Researcher: The target is a GntR family transcriptional regulator from Bacteroidales. Where does the 89-residue minibinder meet it?

Target sequence: MEFKTERPIYRQIADYCFARILAGEWPPGSRIPSVRELAVMMTVNTHTVLKAFEFLQSHGIIAPRRGMGFYLTDDAPQRIAATRREDFFSSTVPALAEEMRLLGITPDQLLEALAATTATVHN

Starting binder: PSAAELRQQMEDILAELVEQLYDNPLLSLEEIEALVEEHAEKIREVGEAFVEASPNPVQGRKVFNQYLEWANIAYRLEAAEKKEAEENQ

Backbone model:
């Protein structure tokens, strides 16, 4: 259990891809590493990367090019943001709410903590 | 062969399918279908032995069926590439 238990491994592989794309390591319009290459790079089974690619394609982040593998779509950054928003509200927020309930954390306490964290990041 | 070795053989067959699709990017849709069918048949042969070797045959059959579904995902990803190419012609 080396990955987070609340998040499927293929989604964590998608998150890895998001980070590479947003950091500019995989430029827009470029070919992304193949299923085979990612399985080796990340030391995961081929089938897990296949599921990650199906997820990325279904969300419009990657698209095939004839004979050239998969490439980033022109709007990949916007689609990554949309995918992260979906995940935030469907997974992150419910998990946070459960922990707050268990620990007795109020929404006001959360808002105070968020305000402090946001101020630190801006500085 | 042990159940673990047979499961690894199914994983290796799937990885070989993905490798061959990577190495042969200009295959037609019909050729992709044939390649996937060829590897799916190999998975079935190993998968039946895997189920027999499994301490829990019901769970073993679920694992075997997952490998067939993963081969089907590889097919769908490659078929999307060819469908897009046909629309551009």

Modeller: The site spans target helices carrying V35, R36, T46, H47, L50, F53 and E54, strand residues including P64 and F70, and loop residues such as S34, R66 and G67. The binder faces it with helices 1 and 3 and the loop after helix 1. All structures and binding outcomes here are computed predictions, not measurements. Each variant is compared with the best design so far, the incumbent.

Researcher: What does V18->T do in binder helix 1?

Modeller: It scores below the starting design, which stays. V18 nestles against the target's V35, T46 and L50, whereas the threonine variant cannot be placed reliably. The side chains are similar in size, so the likely cost is a hydroxyl in a largely nonpolar spot.

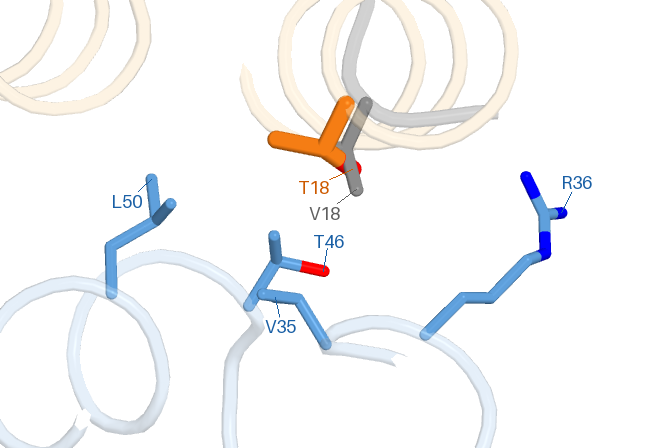
V18->T, with the old side chain gray, the new one orange and target V35, R36, T46 and L50 blue. Each close-up shows one of several predicted models, with close polar atoms joined by dashes; the text counts only contacts that most of the models share.

Researcher: And Y67->I, in helix 3?

Modeller: That is predicted to be severely damaging. Y67 only grazes target H47, yet with isoleucine the binding geometry becomes uncertain. So slight a contact does not explain the loss.

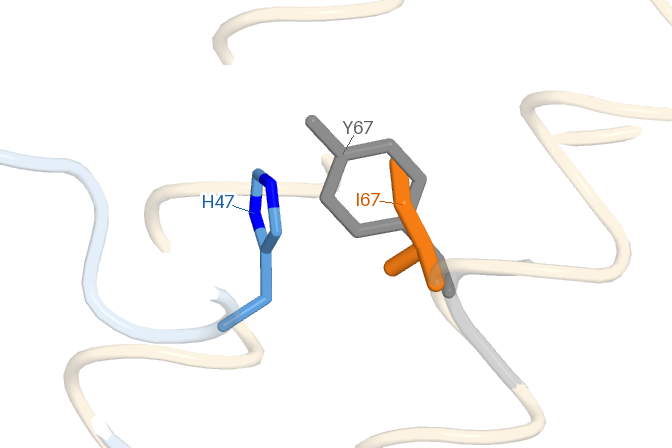
Y67->I near target H47, with the variant laid onto the earlier design's pose.

Researcher: How about E11->S/Y22->W, both in helix 1?

Modeller: The pair scores far below the incumbent, with no dependable placement. Binder E11 normally lies against target N45 and hydrogen-bonds to H47 and the T46 backbone, while Y22 rests on target S34. Serine may be too short or tryptophan too bulky; their effects cannot be separated.

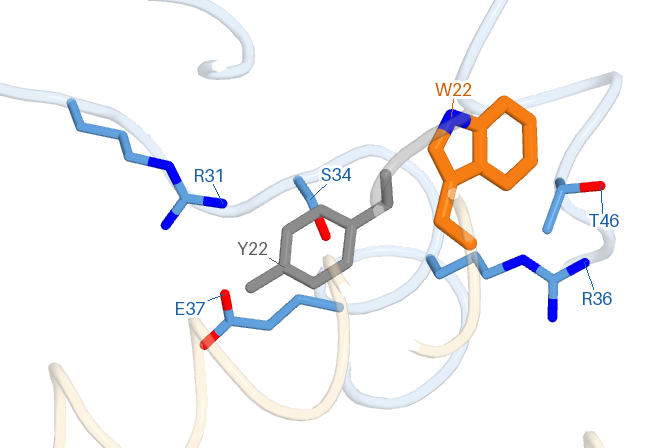
Y22->W among target R31, S34, R36, E37 and T46.

Researcher: What comes of Y22->H/P25->N?

Modeller: It is predicted to be tolerated, without gain. Histidine brushes the target's R31, S34 and R36, and the loop asparagine has less contact with target G67 than proline does. The original contacts may contribute little, but the starting design stays.

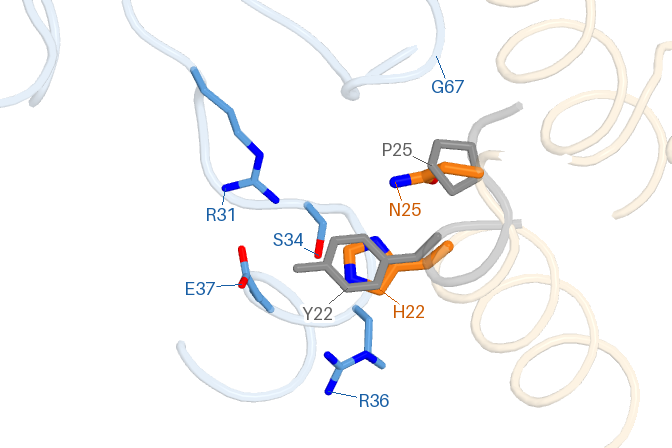
Y22->H/P25->N beside target R31, S34, R36 and G67.

Researcher: And Y22->E?

Modeller: This is computed to be strongly favorable and becomes the incumbent. Where tyrosine simply leans on target S34, glutamate hydrogen-bonds to S34 and the V35 backbone and forms a salt bridge with R36. Binder D23 also pairs with R36. A carboxylate seems well matched to this cluster of hydroxyl, backbone amide and positive charge.

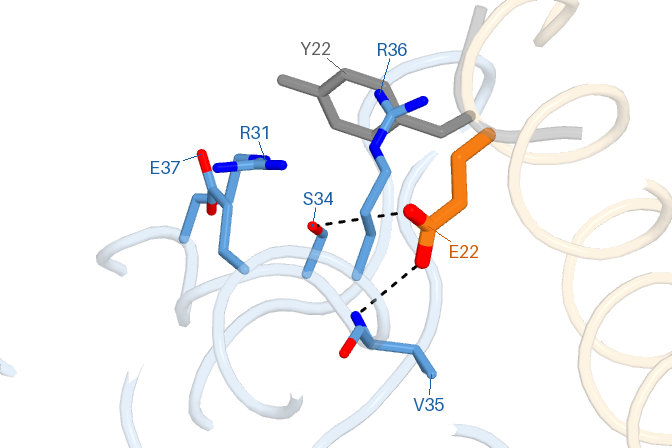
Y22->E with target R31, S34, V35, R36 and E37.

Researcher: From there, what does E22->D/D23->S do?

Modeller: It scores far below the incumbent and is dropped. Aspartate only skims target S34, serine has no lasting contact, and neither bridges to R36. Helix 3 contacts shift too. Aspartate keeps the charge but is a carbon shorter, so reach may matter, though losing D23 could share the blame.

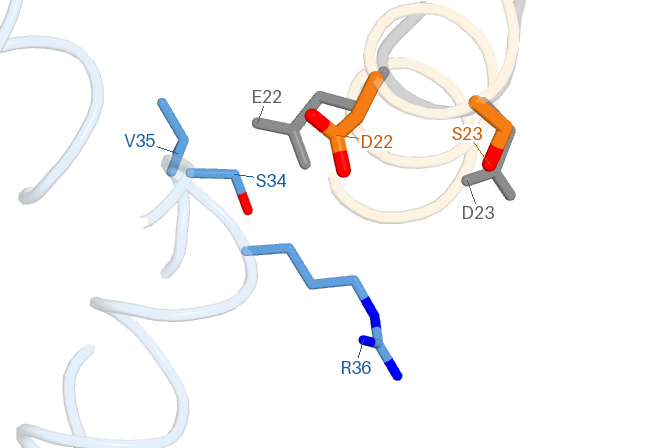
E22->D/D23->S facing target S34, V35 and R36.

Researcher: What about W70->Y/E81->A in helix 3?

Modeller: The pair is predicted to be advantageous and is carried forward. Tyrosine sits against target H47 and K51 as tryptophan does. Alanine gives up glutamate's hydrogen bond to the target's G69 backbone and lightly meets P64 through G67. Meanwhile, binder E11 and E22 gain hydrogen bonds to the backbones of target H47 and R36, respectively. Smaller side chains may let helix 1 settle better, but neither change can be credited alone.

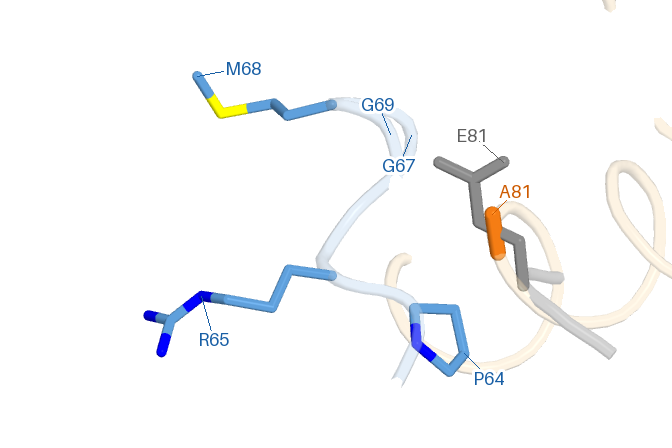
E81->A alongside target P64, R65, G67, M68 and G69.

Researcher: And E78->Y/K82->A, on the same helix?

Modeller: This variant scores above the incumbent and replaces it. Neither old residue engages the target consistently. Now Y78 lies against target F70, A82 grazes R66, and binder L26 meets R66 and G67, its backbone hydrogen-bonding to R66. Aromatic packing and removing a positive charge near an arginine could both help.

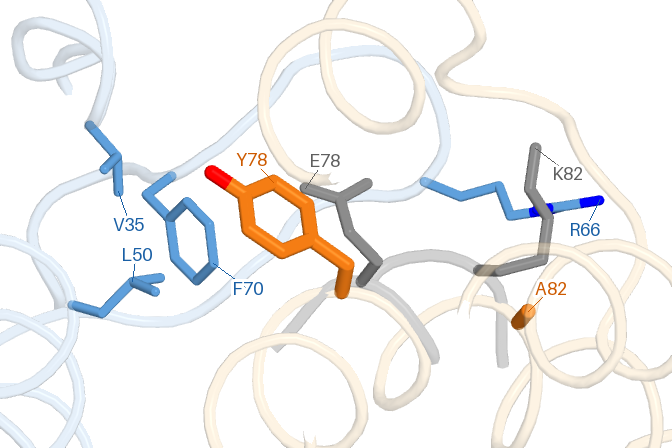
E78->Y/K82->A with target V35, L50, R66 and F70.

Researcher: How does Y70->F/R76->M fare?

Modeller: It is computed to be neutral, so the incumbent stays. Phenylalanine keeps the contacts with target H47 and K51, suggesting the hydroxyl is dispensable. Methionine loses the salt bridge to target E54, but binder E69 also ceases to sit near that like charge, which may compensate.

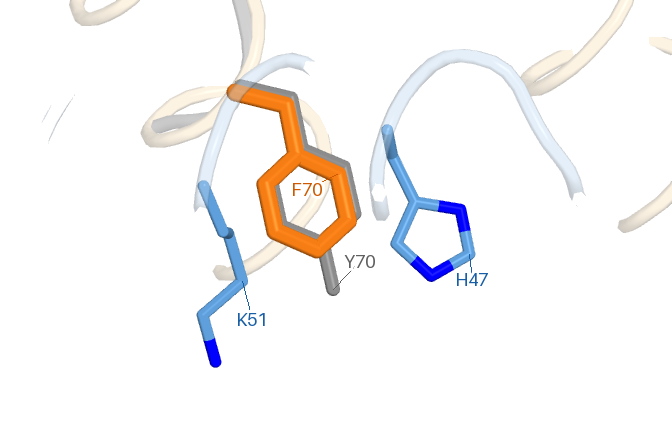
Y70->F next to target H47 and K51.

Researcher: What of E19->I/L26->V, in helix 1 and the following loop?

Modeller: They score level with the incumbent and are not kept. Isoleucine still touches target R36, without glutamate's salt bridge. Valine loses leucine's packing against target R66 and G67 but retains the backbone hydrogen bond to R66. New hydrogen bonds from binder E22 and the P25 backbone may offset the losses.

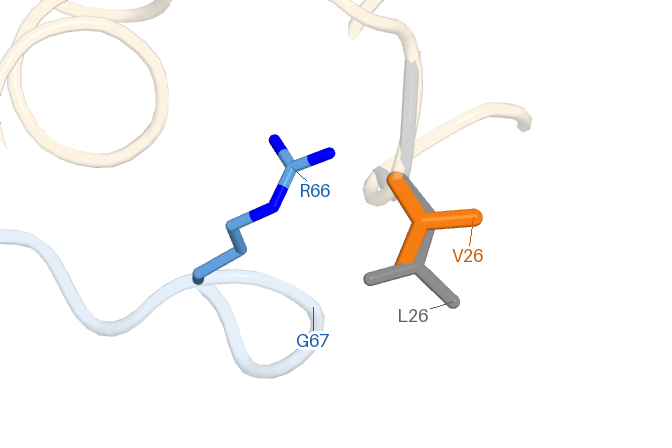
L26->V beside target R66 and G67.

Researcher: And Y70->H/A80->L in helix 3?

Modeller: The prediction is that they are tolerated, leaving the incumbent in place. Histidine holds on to target H47 but loses K51, while leucine firms up alanine's faint contact with target P64. These shifts may cancel, or both may be minor.

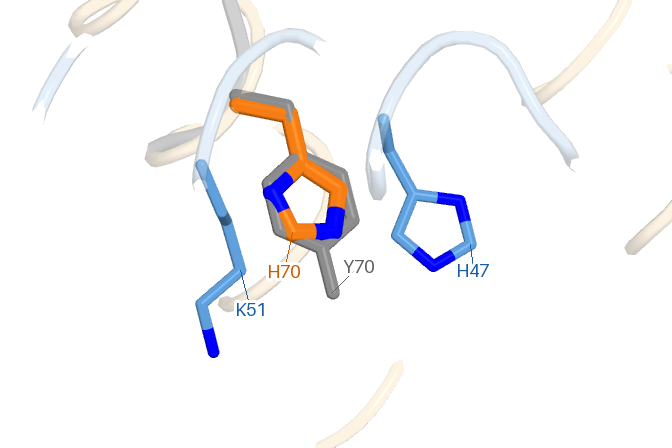
Y70->H with target H47 and K51.

Researcher: What happens with E19->Q/Y70->S?

Modeller: It scores about the same. Glutamine stays against target R36 without the charge pairing. Serine trades the ring's packing for a hydrogen bond to target H47, while binder E11 loses some contact with that histidine. A ring at binder position 70 appears optional.

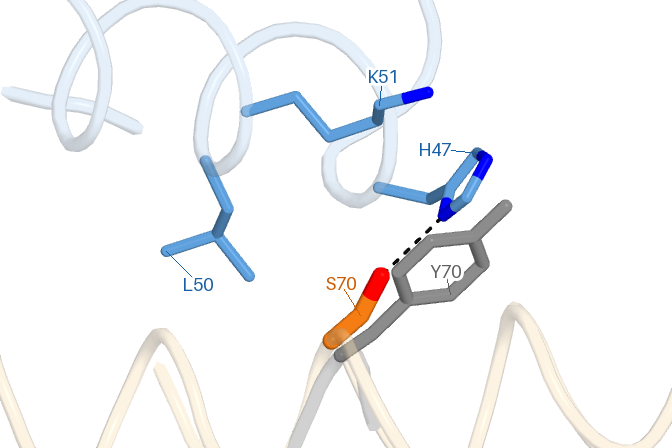
Y70->S near target H47, L50 and K51.

Researcher: And E19->R/L26->Y?

Modeller: This is predicted to be tolerated but brings no advantage. Arginine loses the salt bridge yet still lies along target R36, despite their like charges. Tyrosine reproduces leucine's contacts with target R66 and G67, and binder A81 gains contact with R65. Charge at position 19 seems to matter little.

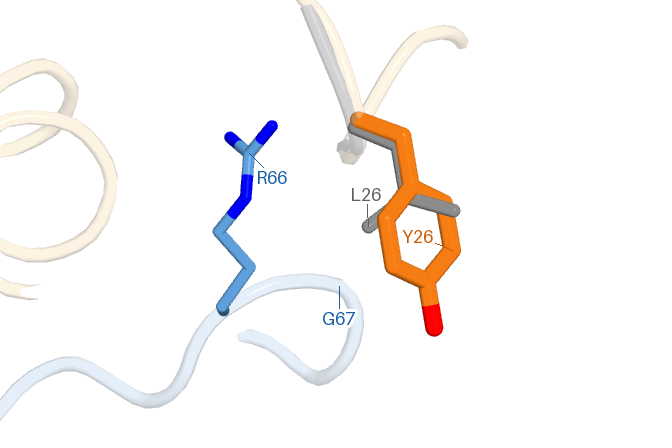
L26->Y alongside target R66 and G67.

Researcher: How about Y67->H/L77->I in helix 3?

Modeller: The pair is computed to be neutral. Histidine drops the faint contact with target H47, so tyrosine is apparently not essential there. Isoleucine keeps leucine's contacts with target L50, F53 and F70, exchanging Q57 for E54. Binder E11 loses its bonds to the target backbone and E19 its salt bridge, with no evident net cost.

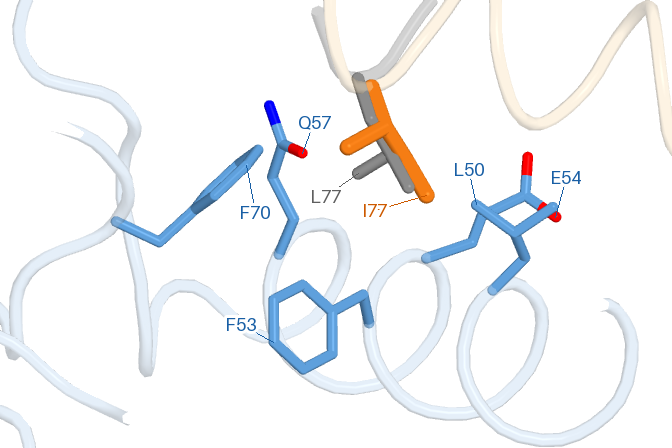
L77->I among target L50, F53, E54, Q57 and F70.

Researcher: And Y70->Q/L77->F?

Modeller: That is computed to be unfavorable. Glutamine keeps target H47 but loses K51. Phenylalanine adds target E54 and I62 to leucine's contacts, yet binder E11 loses N45 and its bonds to the T46 and H47 backbones. The larger ring may shift the binder, but E11 also loses those bonds in the neutral isoleucine variant, and glutamine may contribute.

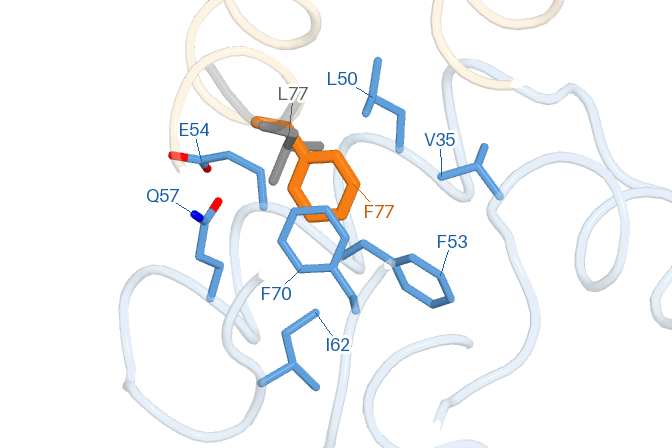
L77->F among target L50, F53, E54, Q57, I62 and F70.

Researcher: What does E19->Q/Y70->T give?

Modeller: It scores alongside the incumbent, which stays. Glutamine again touches target R36 without a salt bridge. Threonine leaves target K51, hydrogen-bonds to H47 and contacts L50. Binder Y67 closes on H47 as E11 and L14 lose some contacts, apparently an even exchange.

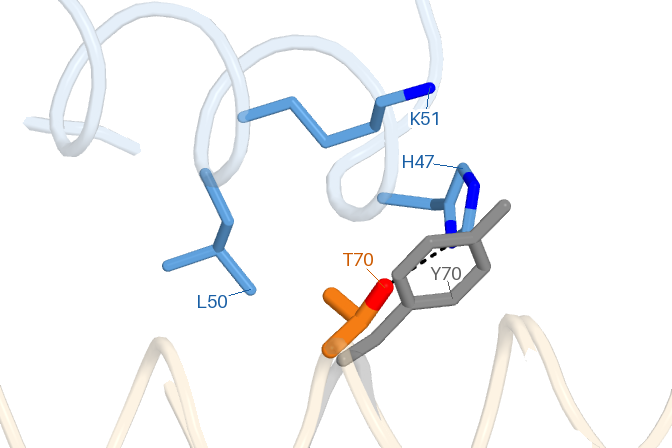
Y70->T beside target H47, L50 and K51.

Researcher: And E11->D/K62->E, in helices 1 and 3?

Modeller: Together they are predicted to be tolerated, without improvement. The shorter aspartate keeps a hydrogen bond to target H47 but loses glutamate's packing and backbone bonds. Binder position 62 makes no stable contact either way. Binder L14 loses target H47 and L50, while Y67 gains H47. The contacts do not explain why this costs so little.

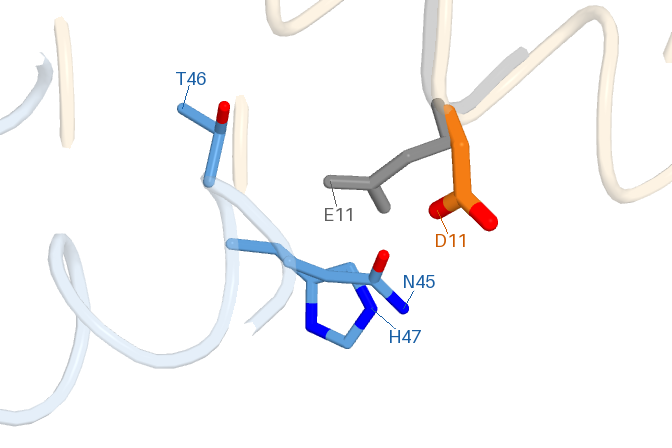
E11->D facing target N45, T46 and H47.

Researcher: What about A85->P?

Modeller: It is computed to be neutral and is not adopted. Alanine's glancing contact with target R66 disappears. Proline usually disrupts helices, but this far toward the end of helix 3 it probably disturbs little.

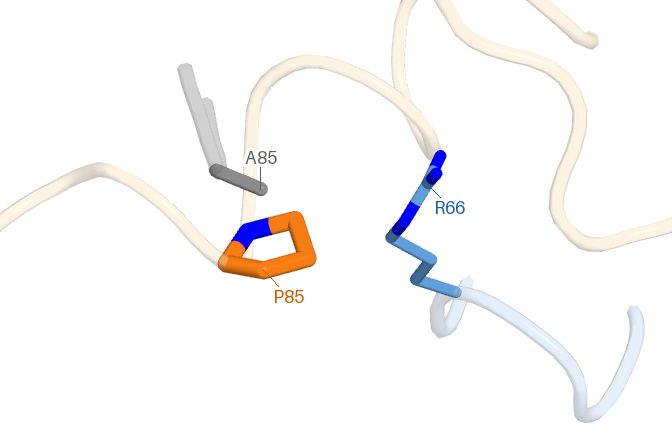
A85->P near target R66.

Researcher: Which design is best overall?

Modeller: The one carrying Y22->E/W70->Y/E78->Y/E81->A/K82->A. It scores far above the start, and its interface is predicted with confidence.

Final binder: PSAAELRQQMEDILAELVEQLEDNPLLSLEEIEALVEEHAEKIREVGEAFVEASPNPVQGRKVFNQYLEYANIAYRLYAAAAKEAEENQ

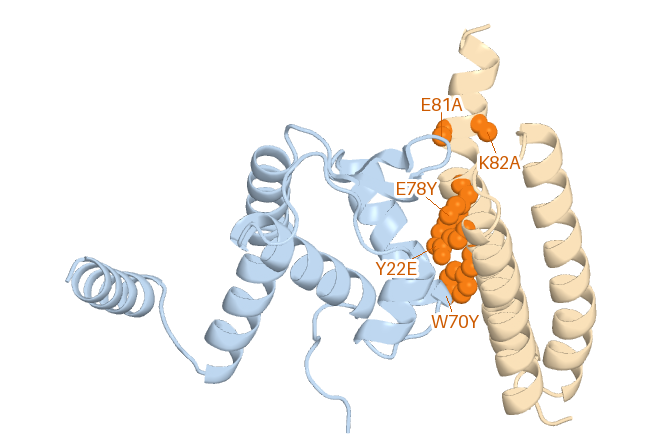
The final complex, with the target pale blue, the binder pale orange and side chains that differ from the start as orange spheres.

Researcher: What does this target want from a binder?

Modeller: The predictions most clearly favor glutamate at binder position 22, reaching target S34, the V35 backbone and R36, with D23 beside it. On the same helix, they favor nonpolar V18 against target V35, T46 and L50. L14 adjoins that patch, and either acidic residue serves at position 11 to hydrogen-bond with target H47.

On helix 3, the favored design covers target L50, F53 and F70 using I73, A74, an aliphatic residue at 77 and tyrosine at 78. Alanines at 81 and 82 face the region around target R66, which also bonds to the binder's loop backbone. The evidence for these helix 3 changes comes only from pairs. Binder positions 19, 26 and 70 accept varied side chains.

The predictions argue against threonine at 18 and isoleucine at 67, and against the combinations E11->S/Y22->W, E22->D/D23->S and Y70->Q/L77->F. They appear to favor well-placed acidic groups beside a snug nonpolar patch over bulk alone.